# Fitting a helical minibinder to a Bacillales group-specific protein

A phenylalanine on a helix of the target, a group-specific protein from Bacillales, was the landmark of this site: the first and third helices of a 64-residue minibinder converged on its ring. Other aromatic and aliphatic side chains extended the hydrophobic surface, and nearby loops added charged residues. Every structure and binding outcome described here was predicted by computer, and none was measured.

Target sequence: MDIKKMIEMTEKTEIGIESLVSKVNNDFIKLYKEKNIESYIDTLNDMLELAVQLEFDFVLKYFGAVPIAAAHERFQFQEIFKCLGTRKSNKDWYLHLFALFLGIPSVFRLDSKEIERSFFETKKSTS

Starting binder sequence: MSEEEKEEMYKALGRLFRLLAKEYGKEVSEEKVEKTVEIMKEKTKNDPLEAFYLIRIFARYALN

Structure prediction before any mutation:
Amino acid sequence: MDIKKMIEMTEKTEIGIESLVSKVNNDFIKLYKEKNIESYIDTLNDMLELAVQLEFDFVLKYFGAVPIAAAHERFQFQEIFKCLGTRKSNKDWYLHLFALFLGIPSVFRLDSKEIERSFFETKKSTS
Amino acid sequence: MSEEEKEEMYKALGRLFRLLAKEYGKEVSEEKVEKTVEIMKEKTKNDPLEAFYLIRIFARYALN
């Protein structure tokens, strides 16, 4: 997936970081339940907004991320919710969370090319 | 990767270190940021991706 291009299309919002984190947490709950591209795209949009709000967007732009994929979905989401739940003790928690998020297509066997296509098609329809 | 691209990545590492210091509630001088990035560059033999992982570990120990 072309993370650099997706970040370049993401605008800073005025919503608070804690509200956006809560929204991202709910996104992961829905994604774990639905296991589809639509819920993944909803999560992706909120994750990119969170990157911008935390000022970590440049990190994703310059360094990317290496996906972290567990052998089983239960372990993948255990690590995701652990990362969110302990975020106050690890100040680069977002970068770890994003790596786990990028591992989800492998875990759910979602087509990354379809995800990328759907993301950009969504941006065209809302611009 | 060109040396010019590596220099942009090292500038980004300096920005990252300042952000992490702020999140840990620490003040760091620009001189310390520059020295820290240079140390990461030297220890990883001019490999910005390895320096990226090393500086995050360092920040956890040095700034926490």
């Amino acid at each position: 997936m072309d993370i650099k291009k997706m970040i370049e299309m993401t605008e800073k919002t005025e919503i608070g970081i804690e509200s956006l984190v809560s929204k991202v947490n709910n996104d992961f709950i829905k994604l774990y339940k639905e296991k589809n591209i639509e819920s993944y795209i909803d999560t992706l949009n909120d994750m990119l907004e969170l990157a911008v709000q935390l000022e970590f967007d440049f990190v994703l732009k310059y360094f990317g991320a290496v996906p972290i994929a567990a052998a089983h979905e239960r372990f993948q989401f255990q690590e995701i919710f652990k990362c969110l739940g302990t975020r106050k003790s690890n100040k680069d928690w977002y970068l770890h969370l994003f790596a786990l998020f990028l591992g989800i297509p492998s875990v759910f066997r979602l087509d990354s090319k379809e995800i990328e296509r759907s993301f950009f098609e969504t941006k065209k329809s809302t611009s | 990767m060109s040396e010019e691209e590596k220099e942009e990545m090292y500038k980004a590492l300096g920005r990252l270190f300042r952000l992490l210091a702020k999140e840990y509630g620490k003040e760091v001088s620009e001189e310390k940021v520059e020295k820290t990035v240079e140390i990461m560059k030297e220890k990883t033999k001019n490999d910005p991706l390895e320096a990226f992982y090393l500086i995050r570990i360092f920040a956890r120990y040095a700034l926490n």

Each candidate was made from the best design so far, called the reference, and compared with it. All mutations were in the binder.

1. M9R/L16F changed helix 1, where M9 rested on the target's landmark F63 and L16 lay against target F56 and F58. Computed binding went up, and this became the reference. R9 kept F63, leaned on target Y62 and hydrogen-bonded to its backbone, while F16 extended the leucine's contacts to target V59 and L95. Binder L20 lost target F56, and binder R60 lost its salt bridge to target D92. Both the hydrogen bond and the fuller packing may have helped, but their shares could not be separated.

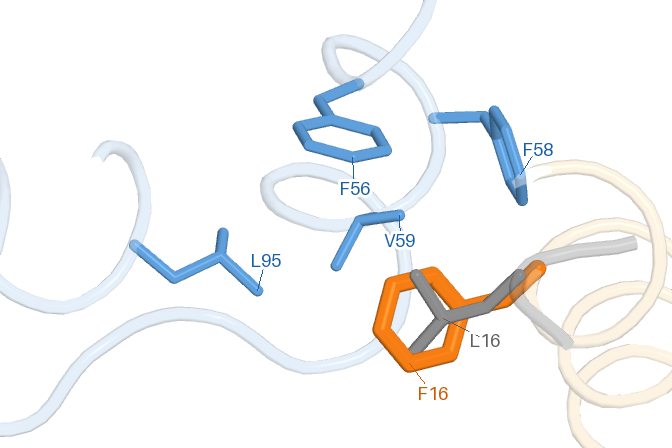
L16F beside target F56, F58, V59 and L95, with the old side chain gray, the new one orange and target residues blue. Throughout, dashed lines are the polar contacts of just the one model drawn; the text counts only contacts that most of the models share.

2. L20R replaced a helix 1 leucine that now had no consistent partner on the target. Predicted affinity rose, and the mutation was carried forward. R20 lay along target K91, hydrogen-bonded to its backbone and formed a salt bridge with target D92. Arginine's length and charged tip probably suited this polar loop.

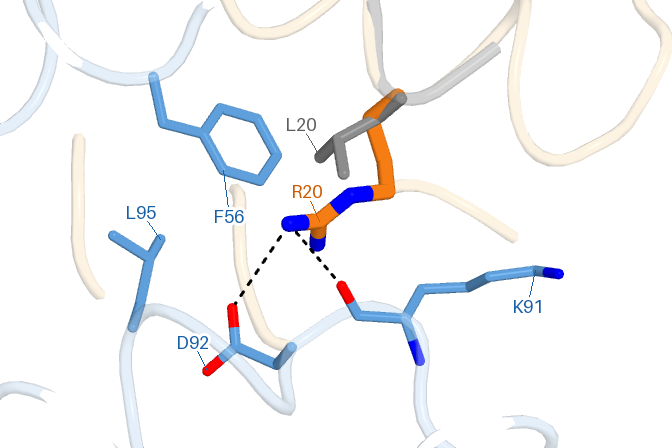
L20R with target F56, K91, D92 and L95.

3. R20L/F52Y removed the arginine engaging target K91 and D92 and added a hydroxyl to the helix 3 ring resting on target V59 and F63. Computed binding was about unchanged, so the reference stayed. L20 only grazed target F56, K91 and D92, while Y52 kept the phenylalanine's partners. Since arginine had just beaten leucine, the tyrosine may have offset a loss.

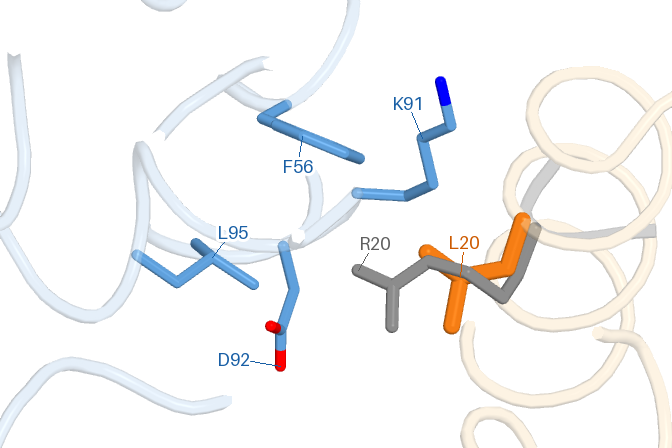
R20L with target F56, K91, D92 and L95.

4. R9F put an aromatic ring in place of the arginine that lay against target Y62 and F63 and bonded to the Y62 backbone. The candidate underperformed badly in silico. No reliable binding arrangement emerged, leaving no new contacts to read. Phenylalanine's side chain cannot donate that hydrogen bond, but neither could the original methionine's, so the ring's rigid bulk may also have mattered.

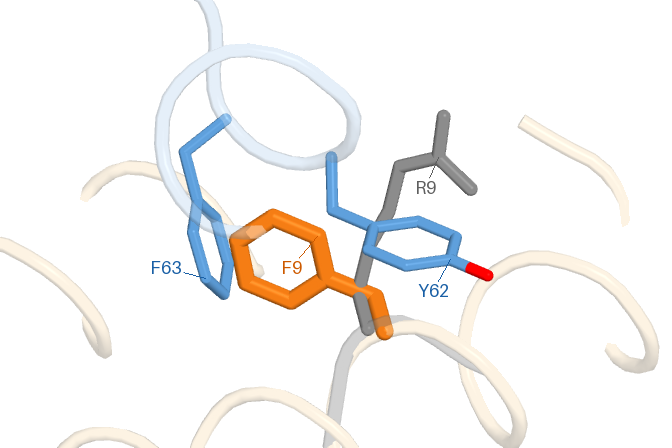
R9F laid onto the reference pose, beside target Y62 and F63.

5. L19R/E23W altered helix 1, where L19 touched target E55 and F56 and E23 touched target K91. The modelled interaction got weaker. R19 kept F56 and hydrogen-bonded to the backbone of target L54, and W23 lay against target N90 and K91. However, binder R20 lost its backbone bond to K91 and sat near that lysine's positive charge, while binder R56 lost target L95. Disturbing these neighbours may have outweighed the new contacts, though neither mutation could be singled out.

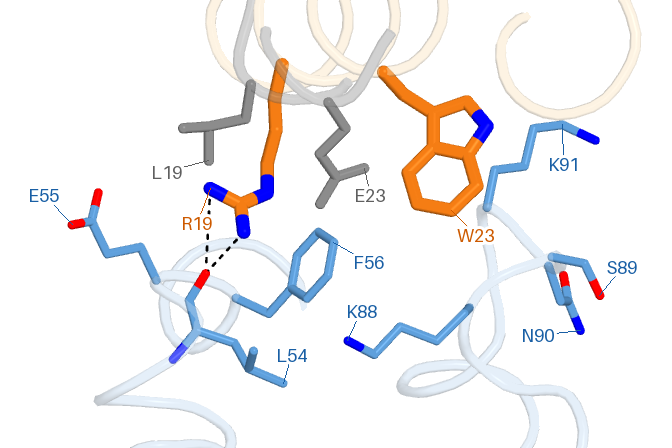
L19R/E23W with target L54, E55, F56, K88, S89, N90 and K91.

6. Y53N shortened a helix 3 residue that only brushed target V66. Predicted affinity held level, and the mutation was not kept. N53 made no lasting contact, suggesting that the tyrosine had contributed little to the interface.

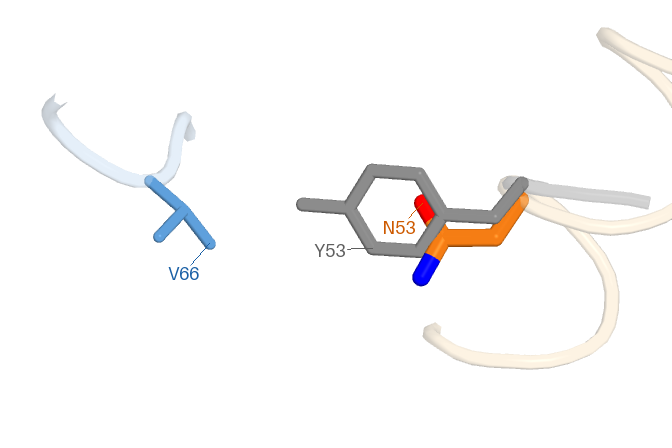
Y53N beside target V66.

7. R20K exchanged one positive side chain for another at the position that lay along target K91, bonded to its backbone and paired with target D92. Computed binding went down sharply. K20 kept the hydrogen bond but lost the packing and the salt bridge, and binder L19 lost target E55. Lysine's single amine probably could not serve both loop residues as arginine's broad guanidinium group did. That did not fully explain the size of the drop, since leucine had also lacked those interactions.

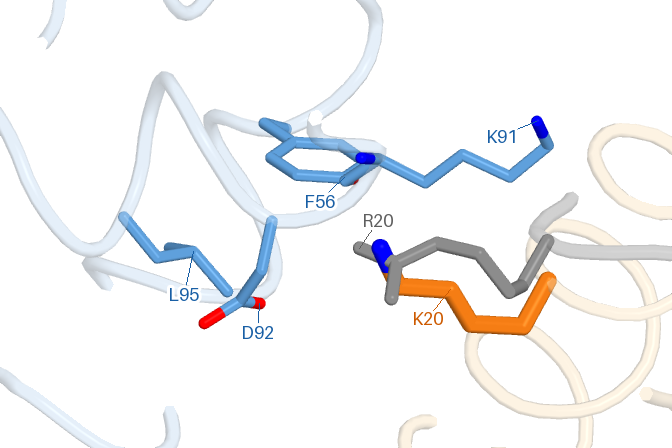
R20K with target F56, K91, D92 and L95.

8. R9K/R15N replaced two helix 1 arginines, R9 against target Y62 and F63 and R15 against target F58. Predicted affinity fell steeply, and the binder could not be placed with confidence. Lysine may have been a poor mimic at the Y62 backbone, or asparagine too short to cover F58; the pairing left the cause open.

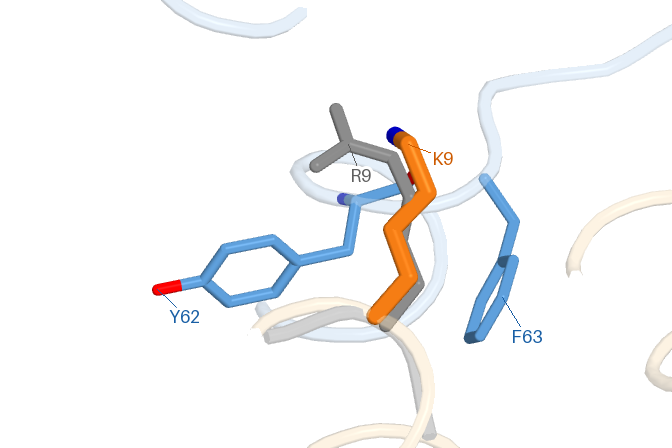
R9K beside target Y62 and F63.

9. P48R changed a helix 3 proline that made only glancing contact with target F63. The modelled interaction got much weaker, with no dependable structure of the complex. So marginal a contact did not explain the result. Proline restricts the backbone and often suits the start of a helix, so its role may have been to shape the binder.

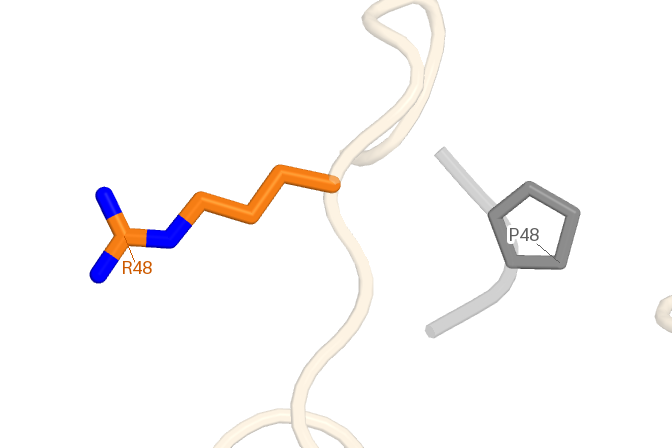
P48R laid onto the reference pose, with no target residue near enough to draw.

10. R20W/F52V replaced both the arginine at target K91 and D92 and the ring on target V59 and F63. In silico, this candidate underperformed by a wide margin, and its position on the target was uncertain. Tryptophan cannot form a salt bridge and valine covers less surface than phenylalanine, so either mutation, or both, could have been responsible.

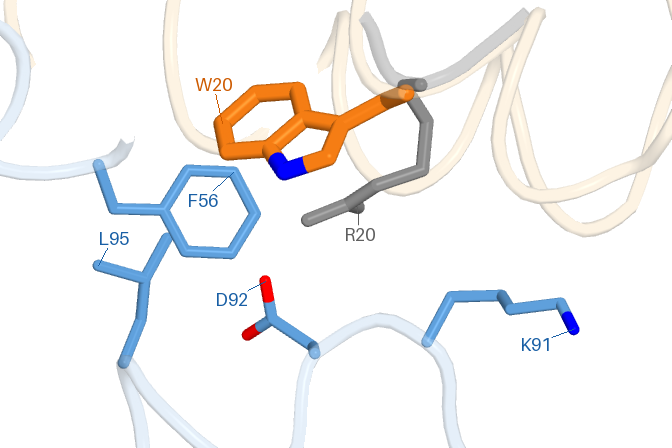
R20W laid onto the reference pose, with target F56, K91, D92 and L95.

11. R9V/R15M put hydrophobic residues where the arginines met target Y62 and F63, and target F58, respectively. Computed binding dropped a long way, and no trustworthy contacts could be assigned. Valine probably lacked the reach needed at position 9, but R15M could also have contributed.

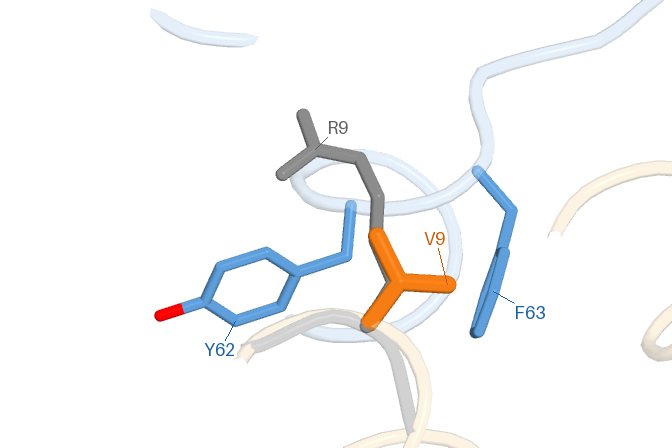
R9V laid onto the reference pose, beside target Y62 and F63.

12. R20V placed a short, branched side chain where arginine engaged target K91 and D92. Predicted affinity fell. V20 had no persistent contact with the target, presumably being too short and nonpolar for the loop. The loss was smaller than with lysine, so preserving charge was no guide to the outcome here.

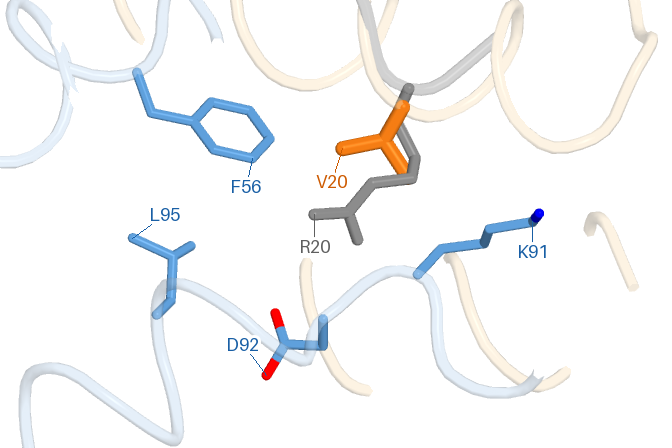
R20V with target F56, K91, D92 and L95.

13. R9V, this time alone, replaced the arginine that touched target Y62 and F63 and bonded to the Y62 backbone. The modelled interaction became far weaker, and no convincing complex was found. Valine was therefore damaging even with binder R15 intact. Only methionine and arginine had given defined contacts here, suggesting a need for a long, flexible side chain; valine's low helix propensity may have added to the cost.

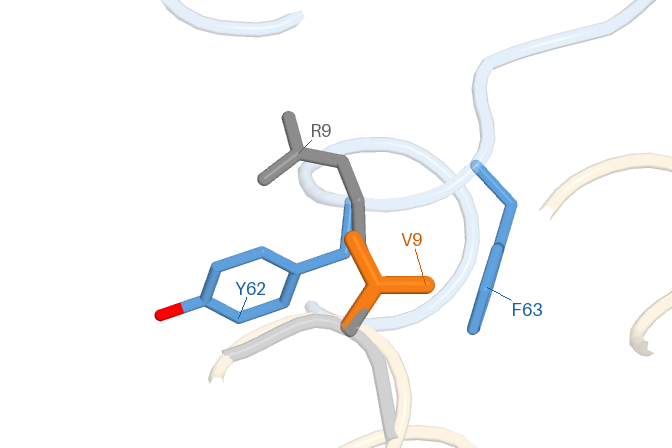
R9V overlaid on the reference pose, with target Y62 and F63.

14. F52Y, on its own, added a hydroxyl to the ring lying on target V59 and F63. The candidate outperformed the reference in silico and took its place. Y52 kept the same partners and showed no new hydrogen bond to the target, so the contacts did not explain the gain. The result did support the idea that tyrosine had compensated for R20L in candidate 3.

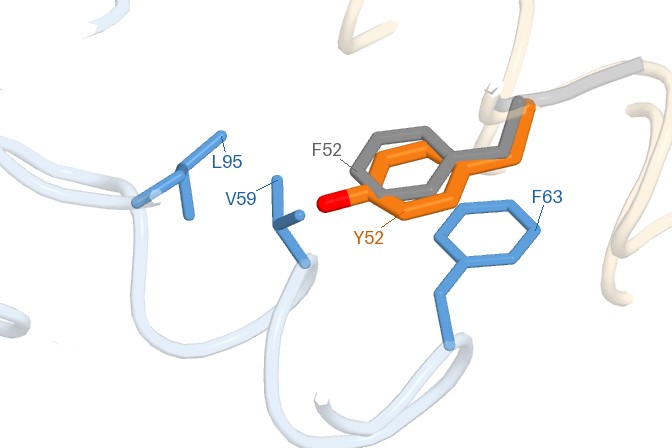
F52Y with target V59, F63 and L95.

15. L19E introduced an acid where leucine rested against target E55 and F56. Computed binding went down heavily, leaving no reliable placement to inspect. Repulsion from E55 and poorer packing against F56 were plausible causes.

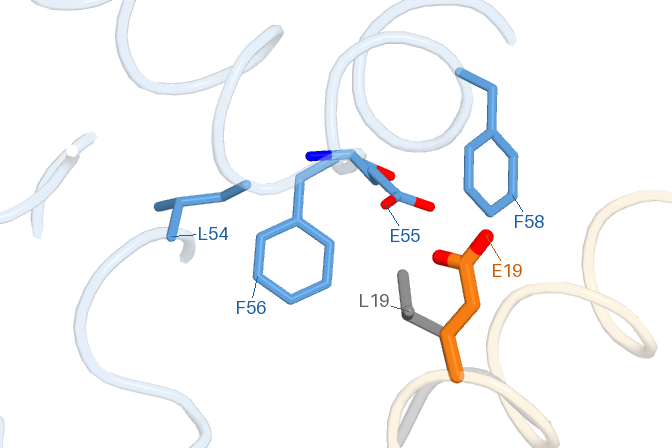
L19E laid onto the reference pose, with target L54, E55, F56 and F58.

16. Y52N swapped the ring on target V59 and F63 for a small amide. There was a large fall in predicted affinity, and the binding geometry was unresolved. Both phenylalanine and tyrosine had covered this hydrophobic patch, which asparagine was probably too small and polar to do.

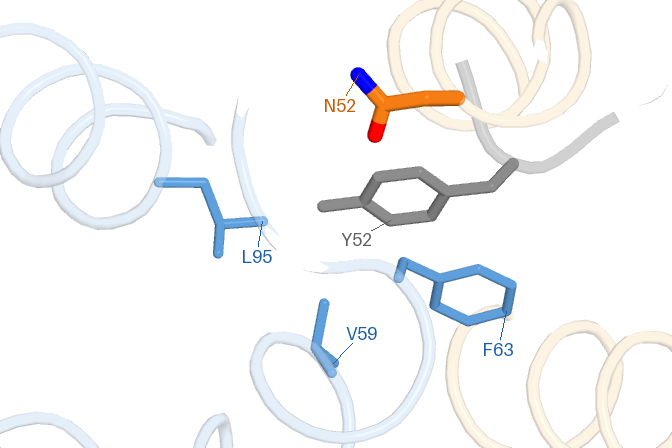
Y52N laid onto the reference pose, with target V59, F63 and L95.

17. Y61E put a negative charge at a helix 3 position with no regular target contact. The modelled interaction was about as strong as before, and the reference was retained. E61 likewise found no steady partner. Binder L19 gained target F58 and binder E23 gained target K91, while binder L13 lost target F63, apparently with little net effect.

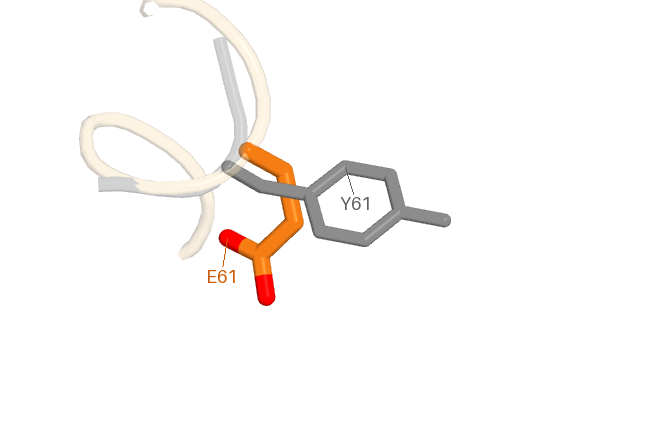
Y61E, with no target residue near enough to draw.

The best design was candidate 14, carrying M9R/L16F/L20R/F52Y. Its computed binding was far better than that of the starting design, and its interface was predicted with confidence.

Final binder sequence: MSEEEKEERYKALGRFFRLRAKEYGKEVSEEKVEKTVEIMKEKTKNDPLEAYYLIRIFARYALN

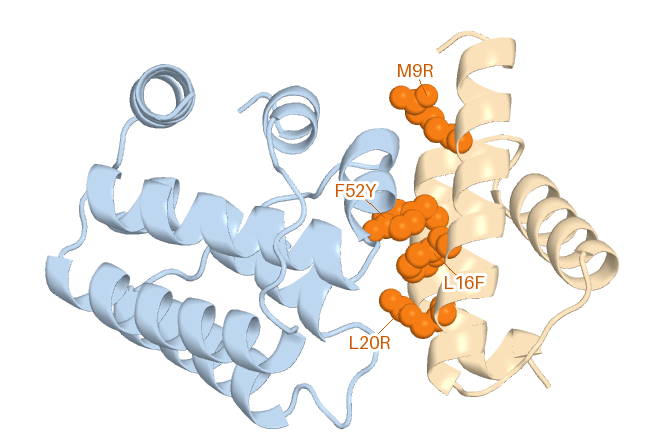
The whole final complex, with the target pale blue, the binder pale orange and the side chains of M9R/L16F/L20R/F52Y as orange spheres.

The predictions favored a binder that covered the target's hydrophobic surface and anchored itself with arginines. Aromatic residues suited binder position 16, against target F56, F58, V59 and L95, and position 52, against target V59 and F63, where tyrosine did best. Arginine was favored at position 9, reaching the backbone of target Y62, and at position 20, joining target K91 and D92, although the gains from R9 and F16 were only seen together. Binder A12, L13, R15, L19 and L49 completed the cover of the aromatic patch, while binder Y24 met target K91 and binder R56 met target D92 and L95.

Positions 53 and 61 tolerated the polar replacements tried. The predictions argued against phenylalanine or valine at 9, glutamate at 19, lysine or valine at 20, arginine in place of P48, and a small polar side chain in place of the ring at 52.